Swapping Side Chains in a Nanobody Against a DUF961 Domain-Containing Protein

A leucine on a helix of the target, a DUF961 domain-containing protein, offers a nonpolar foothold in a site that also holds valines, threonines and charged side chains. Every structure here is computed, and every gain or loss reflects a prediction about the interface, not a measured affinity.

Target sequence: MAIKYKIDQHHVCFPTKVLSDKVGRVLNMVIKEDTDNGTVCGKGKYVSFDQYEVADAPAGFEGEILEQAADGNWYVEVKKVDPNAPAILIYEVPEIAETYNSEFTKTSNFFNAATAERTKTVRGLVLTVTDVYELSGDTFDGTPVAGKKVTVEAGSQKHKVSEL

Starting nanobody: QVQLVESGGGLVQPGGSLRLSCAASGRSDDLDNIYAMAWFRQAPGQGLEAVATINFESGRIYYADSVKGRFTISRDNSKNTLYLQMNSLRAEDTAVYYCAALLADPSLEYYWGQGTLVTVSS

Structure prediction before any mutation:
């Protein structure tokens, strides 16, 4: 007898070549709303112990879509950041679920907002120029195409693809 | 720890050229750990704009669209001096130009020079 699980799929993000990940500088971002993997936010008010509130996505961020990976995700390279208004990539390791007698995949992360009784934090990676990270297609607002620019906007958890 | 000292700014007429230099000094271990260097600029009443960046690990170079074809970032063989060759200068290039370095360490702090003023005017 096999037991099946149905798991909601959410955004995939992987920090393929991100300096802050390489050097172990990981911020703890206090989220105030339900937040998906691959969201880019600003660095807000200090809380404690490398905890910072999520702030609005910074206007100075720009990325470029490089190419699609074999698994269908897209590589994005960071082209511009404002060093005085850092761009923070929210990222967690994809959760892997096990199913009885079969292979399975659980490749998405979704983060529920904090409750009044406890703080909810997620990992944040400071983005620098030339960083490369990988995003599933559903993280984009618009159609990802190699060579197009992406921006991030307050009130959105997606990478906005340029309209040309 | 890295110290950056810029030079080469000044007054120039439109269409002219300037070459900015940025000398990096400090412990050899820190200098060897420079991940990237960049030129930023800030015009009066404007935010900081990335002008050109060179990644020391990959060799990749980026230019702002506003300066492509006119500005060239480079470094000497010792990797201790960064240059910005600015040709075909325009009035809108008037700004304070800053050299910045990013080390491959957990602080992820930029090291900044003091800035050098470039004025492009008749």
């Amino acid at each position: 007898m096999a037991i099946k699980y149905k798991i909601d799929q959410h955004h995939v993000c992987f920090p393929t070549k991100v300096l802050s990940d390489k050097v172990g500088r990981v911020l703890n971002m206090v989220i105030k709303e339900d937040t998906d993997n691959g969201t880019v936010c600003g660095k807000g008010k200090y809380v404690s112990f490398d905890q910072y509130e999520v702030a609005d996505a910074p206007a100075g961020f720009e990325g470029e879509i490089l190419e699609q990976a074999a698994d269908g995700n897209w590589y994005v390279e960071v082209k511009k950041v404002d060093p005085n208004a850092p761009a923070i990539l929210i990222y967690e390791v994809p959760e892997i679920a096990e199913t009885y007698n079969s292979e399975f995949t659980k490749t998405s992360n979704f983060f529920n907002a904090a409750t009044a009784e406890r703080t909810k934090t997620v990992r944040g990676l400071v983005l620098t120029v030339t960083d490369v990270y990988e995003l599933s297609g559903d993280t984009f607002d618009g159609t990802p195409v190699a060579g197009k620019k992406v921006t991030v906007e307050a009130g959105s958890q997606k990478h906005k693809v340029s309209e040309l | 720890q890295v110290q950056l000292v810029e030079s080469g700014g000044g007054l120039v007429q439109p269409g002219g050229s300037l070459r900015l230099s940025c000398a990096a000094s400090g412990r050899s271990d820190d200098l060897d750990n420079i991940y990237a260097m960049a030129w930023f600029r800030q015009a009066p009443g404007q935010g900081l704009e990335a002008v050109a960046t060179i990644n020391f690990e990959s060799g990749r170079i980026y230019y702002a669209d506003s300066v492509k074809g006119r500005f060239t970032i480079s470094r000497d063989n010792s990797k201790n001096t960064l240059y910005l060759q600015m040709n075909s200068l325009r009035a809108e290039d008037t700004a304070v130009y800053y050299c910045a370095a990013l080390l491959a360490d957990p602080s992820l702090e930029y090291y900044w020079g003091q800035g050098t003023l470039v004025t492009v005017s008749s």

Numbering runs sequentially along each chain, not by an antibody scheme, and all swaps are in the binder. Initially, its CDR1 and CDR3 loops meet target Leu19, CDR2 lies against target Val129 and Thr130, and the framework covers target Pro83.

1. Q: Binder Tyr62 in CDR2 rests on target Lys79 and Val129, while Leu103 in CDR3 grazes target Leu19. What does Tyr62→Phe + Leu103→Ile do? A: It gives a predicted loss, with no reliable binding pose. The missing hydroxyl or isoleucine's branching near the backbone could be responsible.

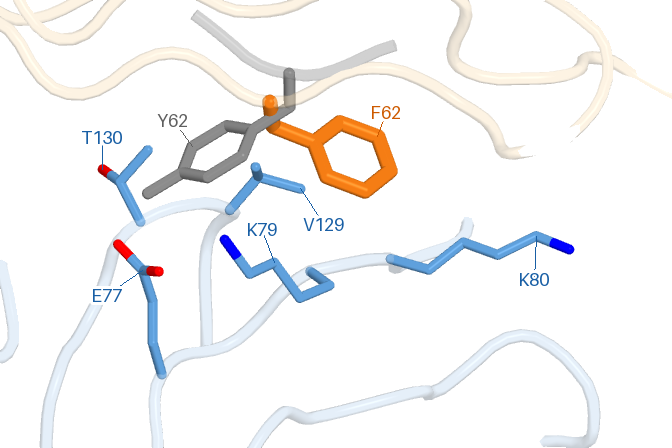
Tyr62→Phe beside target Glu77, Lys79 and Val129, with the old side chain gray, the new one orange and the target's residues blue. In every panel, a dashed line is a polar contact in that particular model; the description keeps to bonds found in a majority of the models.

2. Q: In CDR3, Ala104 brushes target Leu19 and Val23, and Tyr110 lies against target Pro83. How does Ala104→Asn + Tyr110→Ile fare? A: A loss is predicted, and the mutant's placement is uncertain. Aromatic rings stack well on proline, so isoleucine may be a poor substitute, though the asparagine could also contribute.

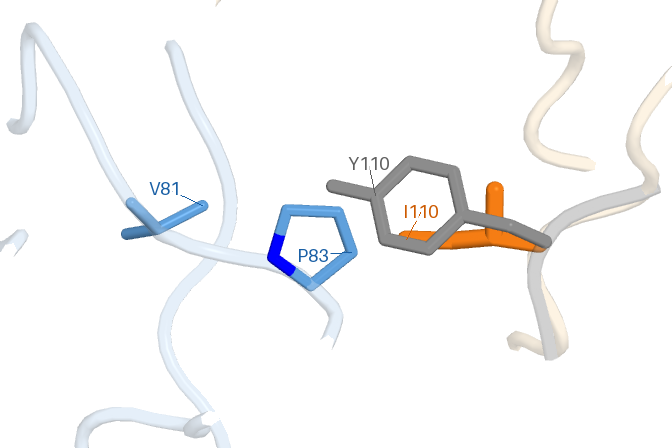
Tyr110→Ile near target Val81 and Pro83.

3. Q: Thr53 in CDR2 contacts target Val129, and Asp105 in CDR3 just reaches target Val23. What follows from Thr53→Asp + Asp105→Asn? A: The result is a predicted loss, without a dependable pose. One plausible cost is burying a carboxylate against nonpolar valine.

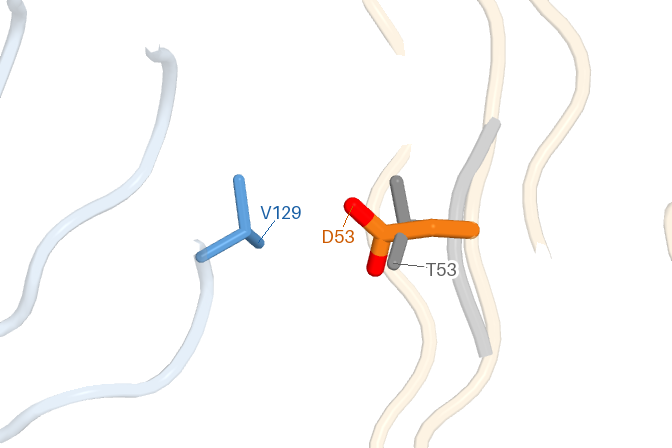
Thr53→Asp next to target Val129.

4. Q: What happens with Tyr62→His alone, changing the ring that rests on target Lys79 and Val129? A: This swap by itself brings a predicted loss and leaves the pose unresolved. The smaller, more polar ring may cover those side chains less well in the starting design.

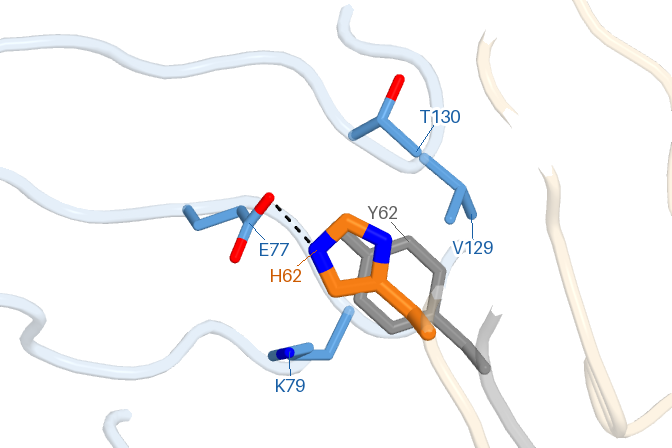
Tyr62→His with target Glu77, Lys79, Val129 and Thr130.

5. Q: Tyr35 in CDR1 touches target Leu19, and Leu108 in CDR3 sits against target Leu19, Ser20, Val23 and Arg25. What comes of Tyr35→Val + Leu108→Gln? A: A predicted gain, and both swaps are carried forward. The pose shifts: Val35 meets target Leu19 and Val23, and the Gln108 backbone hydrogen-bonds to target Arg25. In CDR2, Glu57 trades its salt bridge with target Lys22 for packing against Lys22 and Val23, Arg60 bonds to the backbone of target Thr130, and Asn55 loses that threonine. Compact valine may let the helix settle differently, but neither swap is tested alone.

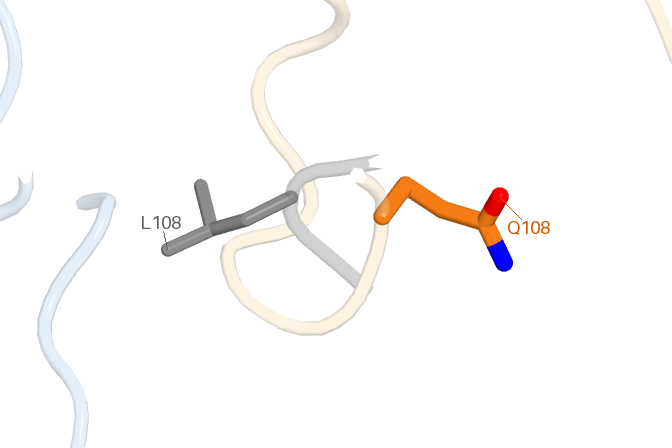
Leu108→Gln, with no target residue near enough to be drawn.

6. Q: In CDR3, Ala104 now skims target Val23, Gly24 and Arg25, while Pro106 leans on target Arg25 and Val26. How does Ala104→Lys + Pro106→Gly compare? A: The predicted loss is large, and no trustworthy pose emerges. Lysine may repel the target's arginine, while glycine may loosen a loop that proline stiffens.

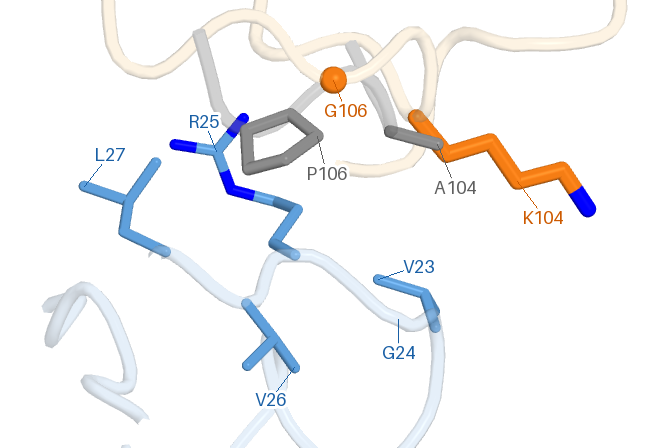
Ala104→Lys + Pro106→Gly along target Val23 to Leu27.

7. Q: Binder Tyr62 hydrogen-bonds to the backbone of target Lys79 and touches Val129; binder Tyr110 covers target Pro83. What about Tyr62→Thr + Tyr110→Asn? A: This mutant suffers a large predicted loss and cannot be placed with confidence. Short polar side chains probably cannot replace the rings' reach and surface.

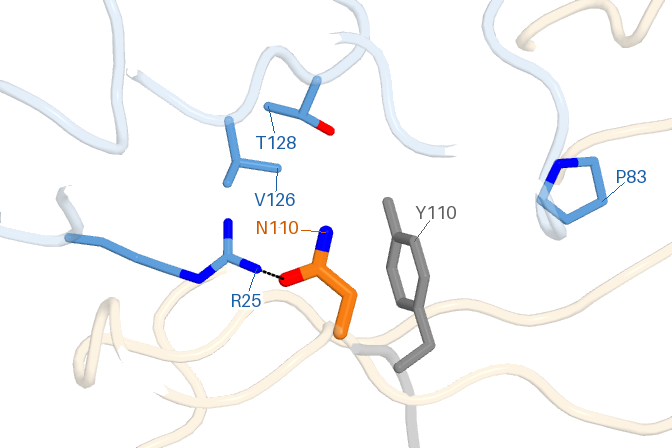
Tyr110→Asn among target Arg25, Pro83, Val126 and Thr128.

8. Q: Binder Val35 nestles against target Leu19 and Val23, and the Leu103 backbone bonds to target Arg25. What does Val35→Gly + Leu103→Thr yield? A: A large loss is predicted, with the pose in doubt. Glycine removes the side chain facing the helix, and threonine may disturb the shape of CDR3.

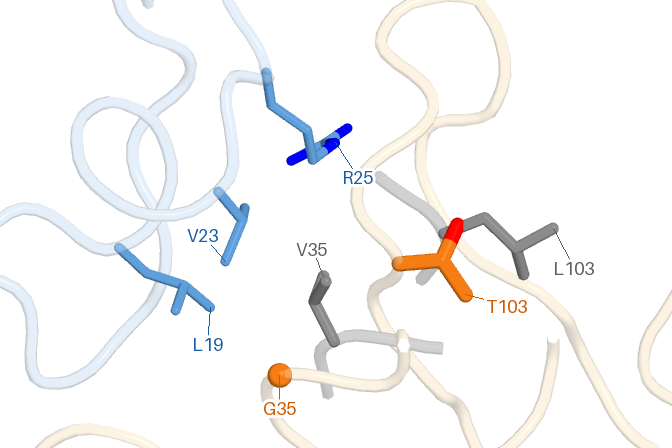
Val35→Gly + Leu103→Thr with target Leu19, Val23 and Arg25.

9. Q: Binder Ala104 lightly touches target Val23 through Arg25, and binder Pro106 contacts target Arg25 and Val26. What is the effect of Ala104→Asp + Pro106→Glu? A: It is a large predicted loss, with no settled pose. Acids might seem suited to a nearby arginine, but together with mutant 6 this suggests that loop shape matters more here than charge.

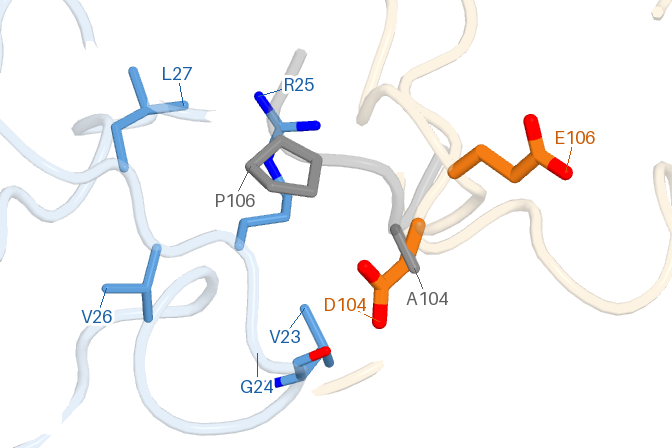
Ala104→Asp + Pro106→Glu beside target Val23 to Leu27.

10. Q: In CDR3, Asp105 grazes target Arg25 and Glu109 rests on target Pro86. Where does Asp105→Glu + Glu109→Tyr lead? A: To a large predicted loss and an uncertain placement. The first swap preserves charge, so suspicion falls more on exchanging the acid at 109 for a bulky ring, though the effects are not separated.

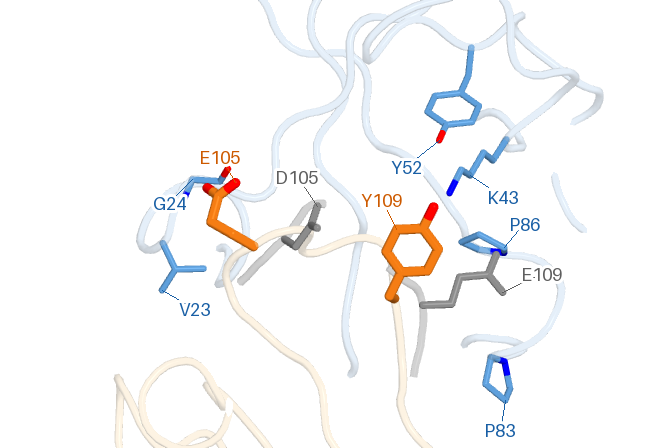
Asp105→Glu + Glu109→Tyr with target Val23, Gly24, Lys43 and Pro86.

11. Q: Binder Asn55 lies against target Leu19, and binder Glu109 against target Pro86. How does Asn55→Phe + Glu109→Val do? A: It shows a large predicted loss, and its contacts cannot be read reliably. Phenylalanine may crowd the site, and the acid at 109 is again removed.

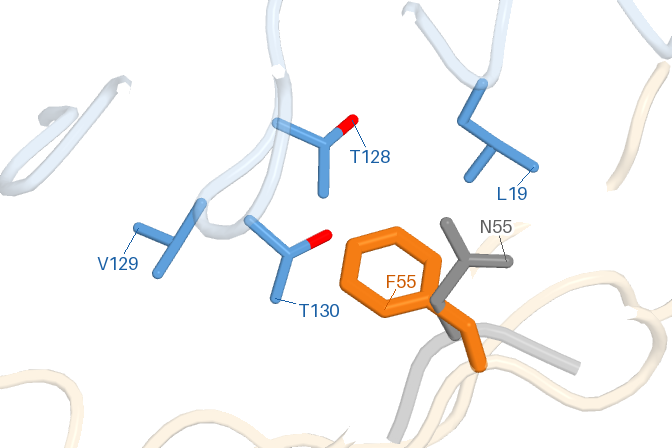
Asn55→Phe near target Leu19, Thr128, Val129 and Thr130.

12. Q: Ala36 in CDR1 only just reaches target Leu19. What does Ala36→Leu change? A: It produces a predicted gain and joins the best design so far. Leu36 packs against target Leu19 and Thr128, apparently filling space that alanine leaves empty. Binder Asn55 also regains its hydrogen bond to target Thr130, and binder Tyr62 its packing with target Lys79.

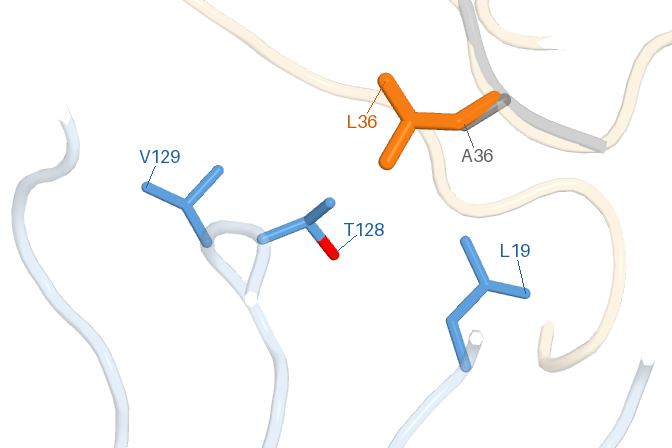
Ala36→Leu beside target Leu19, Thr128 and Val129.

13. Q: With binder Val35 on target Leu19 and Val23, and binder Tyr110 on target Pro83, what results from Val35→Thr + Tyr110→Asp? A: A large predicted loss follows, without a credible pose. Both swaps bring more polar groups to nonpolar surfaces, where shedding water is probably costly.

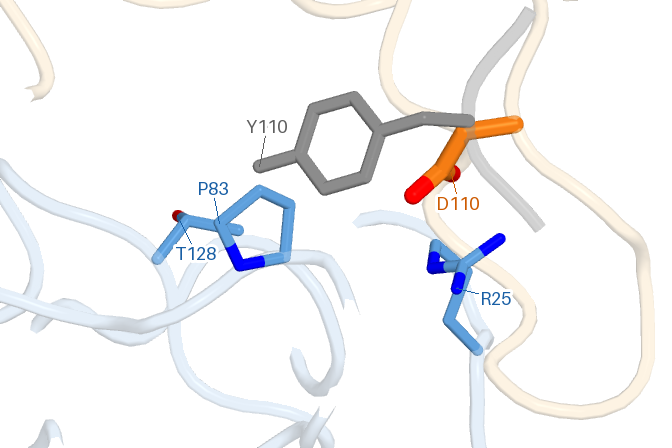
Tyr110→Asp with target Arg25, Pro83 and Thr128.

14. Q: Binder Tyr62 contacts target Lys79 and Val129 and bonds to the lysine's backbone; the binder's Asp105 backbone bonds to target Arg25. How does Tyr62→His + Asp105→Gln fare? A: The prediction is essentially unchanged, and neither swap is kept. His62 retains the packing without the hydrogen bond. Gln105 bonds to the backbone of target Gly24, and binder Ser107 and Gln108 add contacts with target Arg25 as others lapse. Unlike in mutant 4, histidine is tolerated, perhaps because the pose differs or CDR3 compensates.

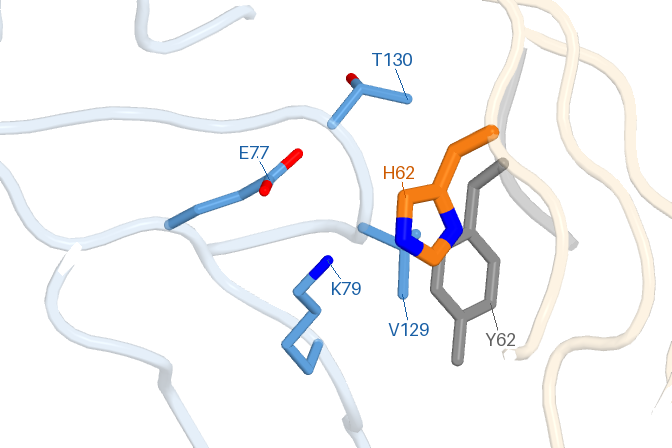
Tyr62→His among target Glu77, Lys79, Val129 and Thr130.

15. Q: Binder Ala104 sits against target Val23. What does Ala104→Tyr do? A: The single swap causes a large predicted loss. Tyrosine still touches that valine, but the backbones of binder Leu103 and Asp105 lose their hydrogen bonds to target Arg25. Its bulk probably displaces the loop, consistent with the losses in mutants carrying asparagine, lysine or aspartate here.

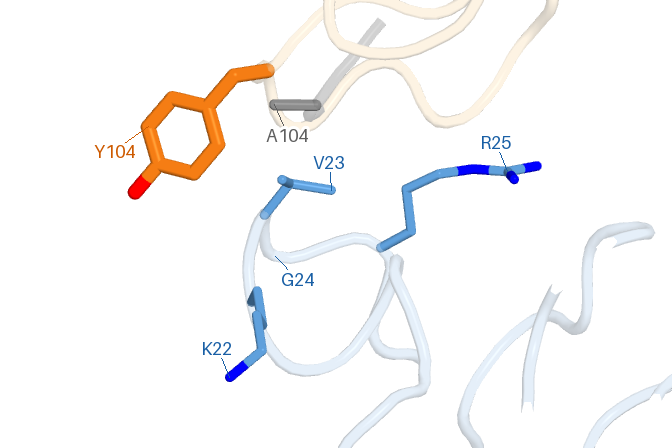
Ala104→Tyr along target Lys22 to Arg25.

16. Q: In CDR3, Asp105 and Gln108 both hydrogen-bond to target Arg25 through their backbones. What comes of Asp105→Trp + Gln108→Tyr? A: A gain is predicted, and both swaps are kept. Trp105 reaches target Phe49. Tyr108 lies against target Ser20, Arg25 and Val126 and bonds to the serine's backbone. Binder Ala104 and Pro106 take over the backbone bonds to target Arg25. The rings probably add buried surface while the loop still holds the arginine, though their separate contributions are unknown.

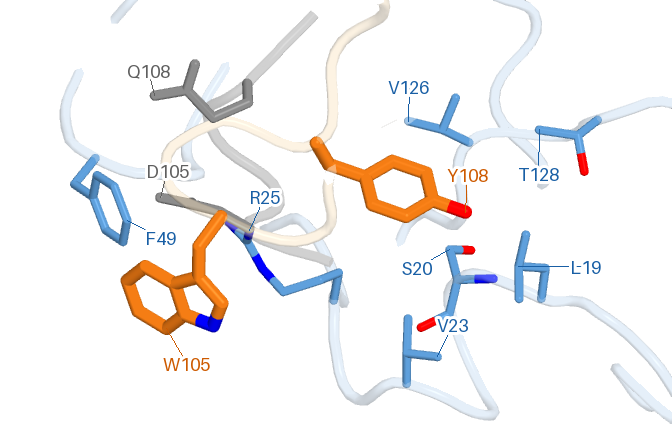
Asp105→Trp + Gln108→Tyr with target Ser20, Arg25, Phe49 and Val126.

17. Q: Binder Asn55 touches target Leu19 and bonds to Thr130; binder Tyr62 covers target Lys79 and Val129 and bonds to the lysine's backbone. What about Asn55→Leu + Tyr62→Trp? A: The outcome is a large predicted loss. Both new side chains pack, but neither keeps its hydrogen bond, and binder Val35 and Glu57 lose contacts with the target helix. Extra nonpolar surface seems not to repay those losses.

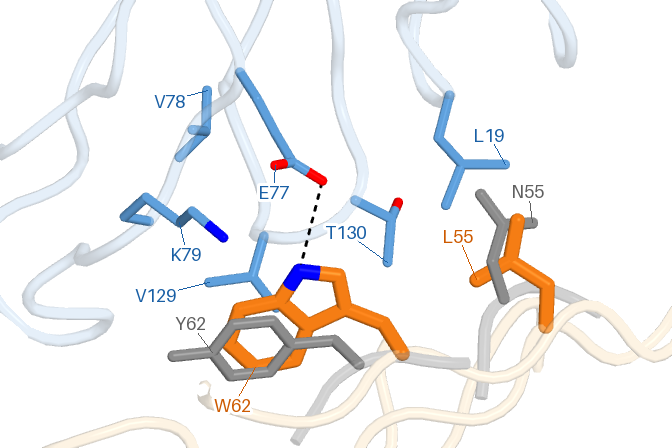
Asn55→Leu + Tyr62→Trp near target Leu19, Lys79, Val129 and Thr130.

18. Q: Leu102 in CDR3 brushes target Leu19 and Thr128. How does Leu102→Phe compare with the best design so far? A: It incurs a large predicted loss. The ring settles on target Thr128, but binder Val35 parts from target Val23 and binder Asn55 from target Leu19. The larger side chain may wedge the surfaces apart.

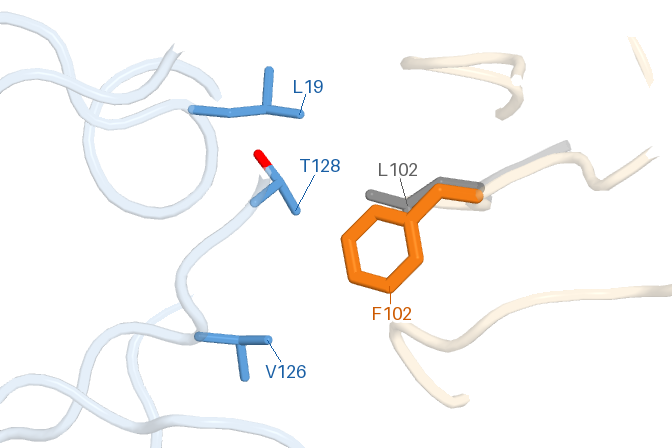
Leu102→Phe beside target Leu19, Val126 and Thr128.

The best design overall is mutant 16, carrying Tyr35→Val + Ala36→Leu + Asp105→Trp + Leu108→Tyr. It shows a large predicted gain over the start, with a confidently modelled interface.

Final sequence: QVQLVESGGGLVQPGGSLRLSCAASGRSDDLDNIVLMAWFRQAPGQGLEAVATINFESGRIYYADSVKGRFTISRDNSKNTLYLQMNSLRAEDTAVYYCAALLAWPSYEYYWGQGTLVTVSS

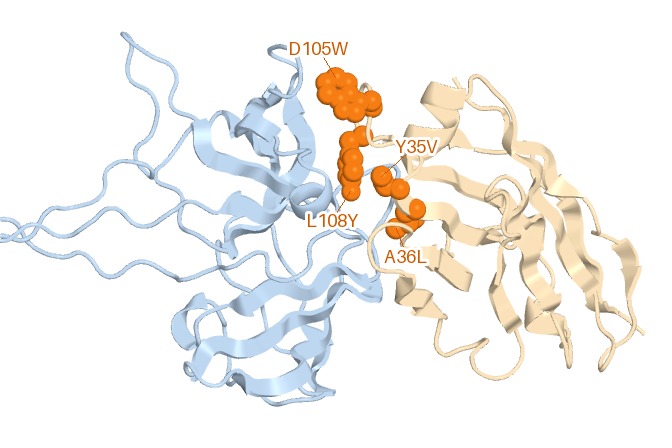
The whole final complex, with the target pale blue, the binder pale orange and side chains that differ from the start as orange spheres.

The predictions favor aliphatic side chains around target Leu19: binder Val35 and Leu36, the latter being the only swap to give a gain alone. In CDR3, they favor small Ala104 and rigid Pro106, whose backbones hold target Arg25, with aromatic rings at 105 and 108 reaching target Phe49 and Ser20. Binder Glu109 pairs with target Lys43, while binder Phe40, Tyr110 and Trp112 set their rings around target Pro83. In CDR2, they favor Asn55 and Tyr62, which combine packing with hydrogen bonds, alongside Arg60's salt bridge to target Glu77.

They disfavor aromatic bulk at binder positions 102 and 104. Less certainly, because those swaps come in pairs, they also disfavor glycine or a polar group at 35, nonpolar replacements at 55, and giving up Pro106, the acid at 109 or the ring at 110.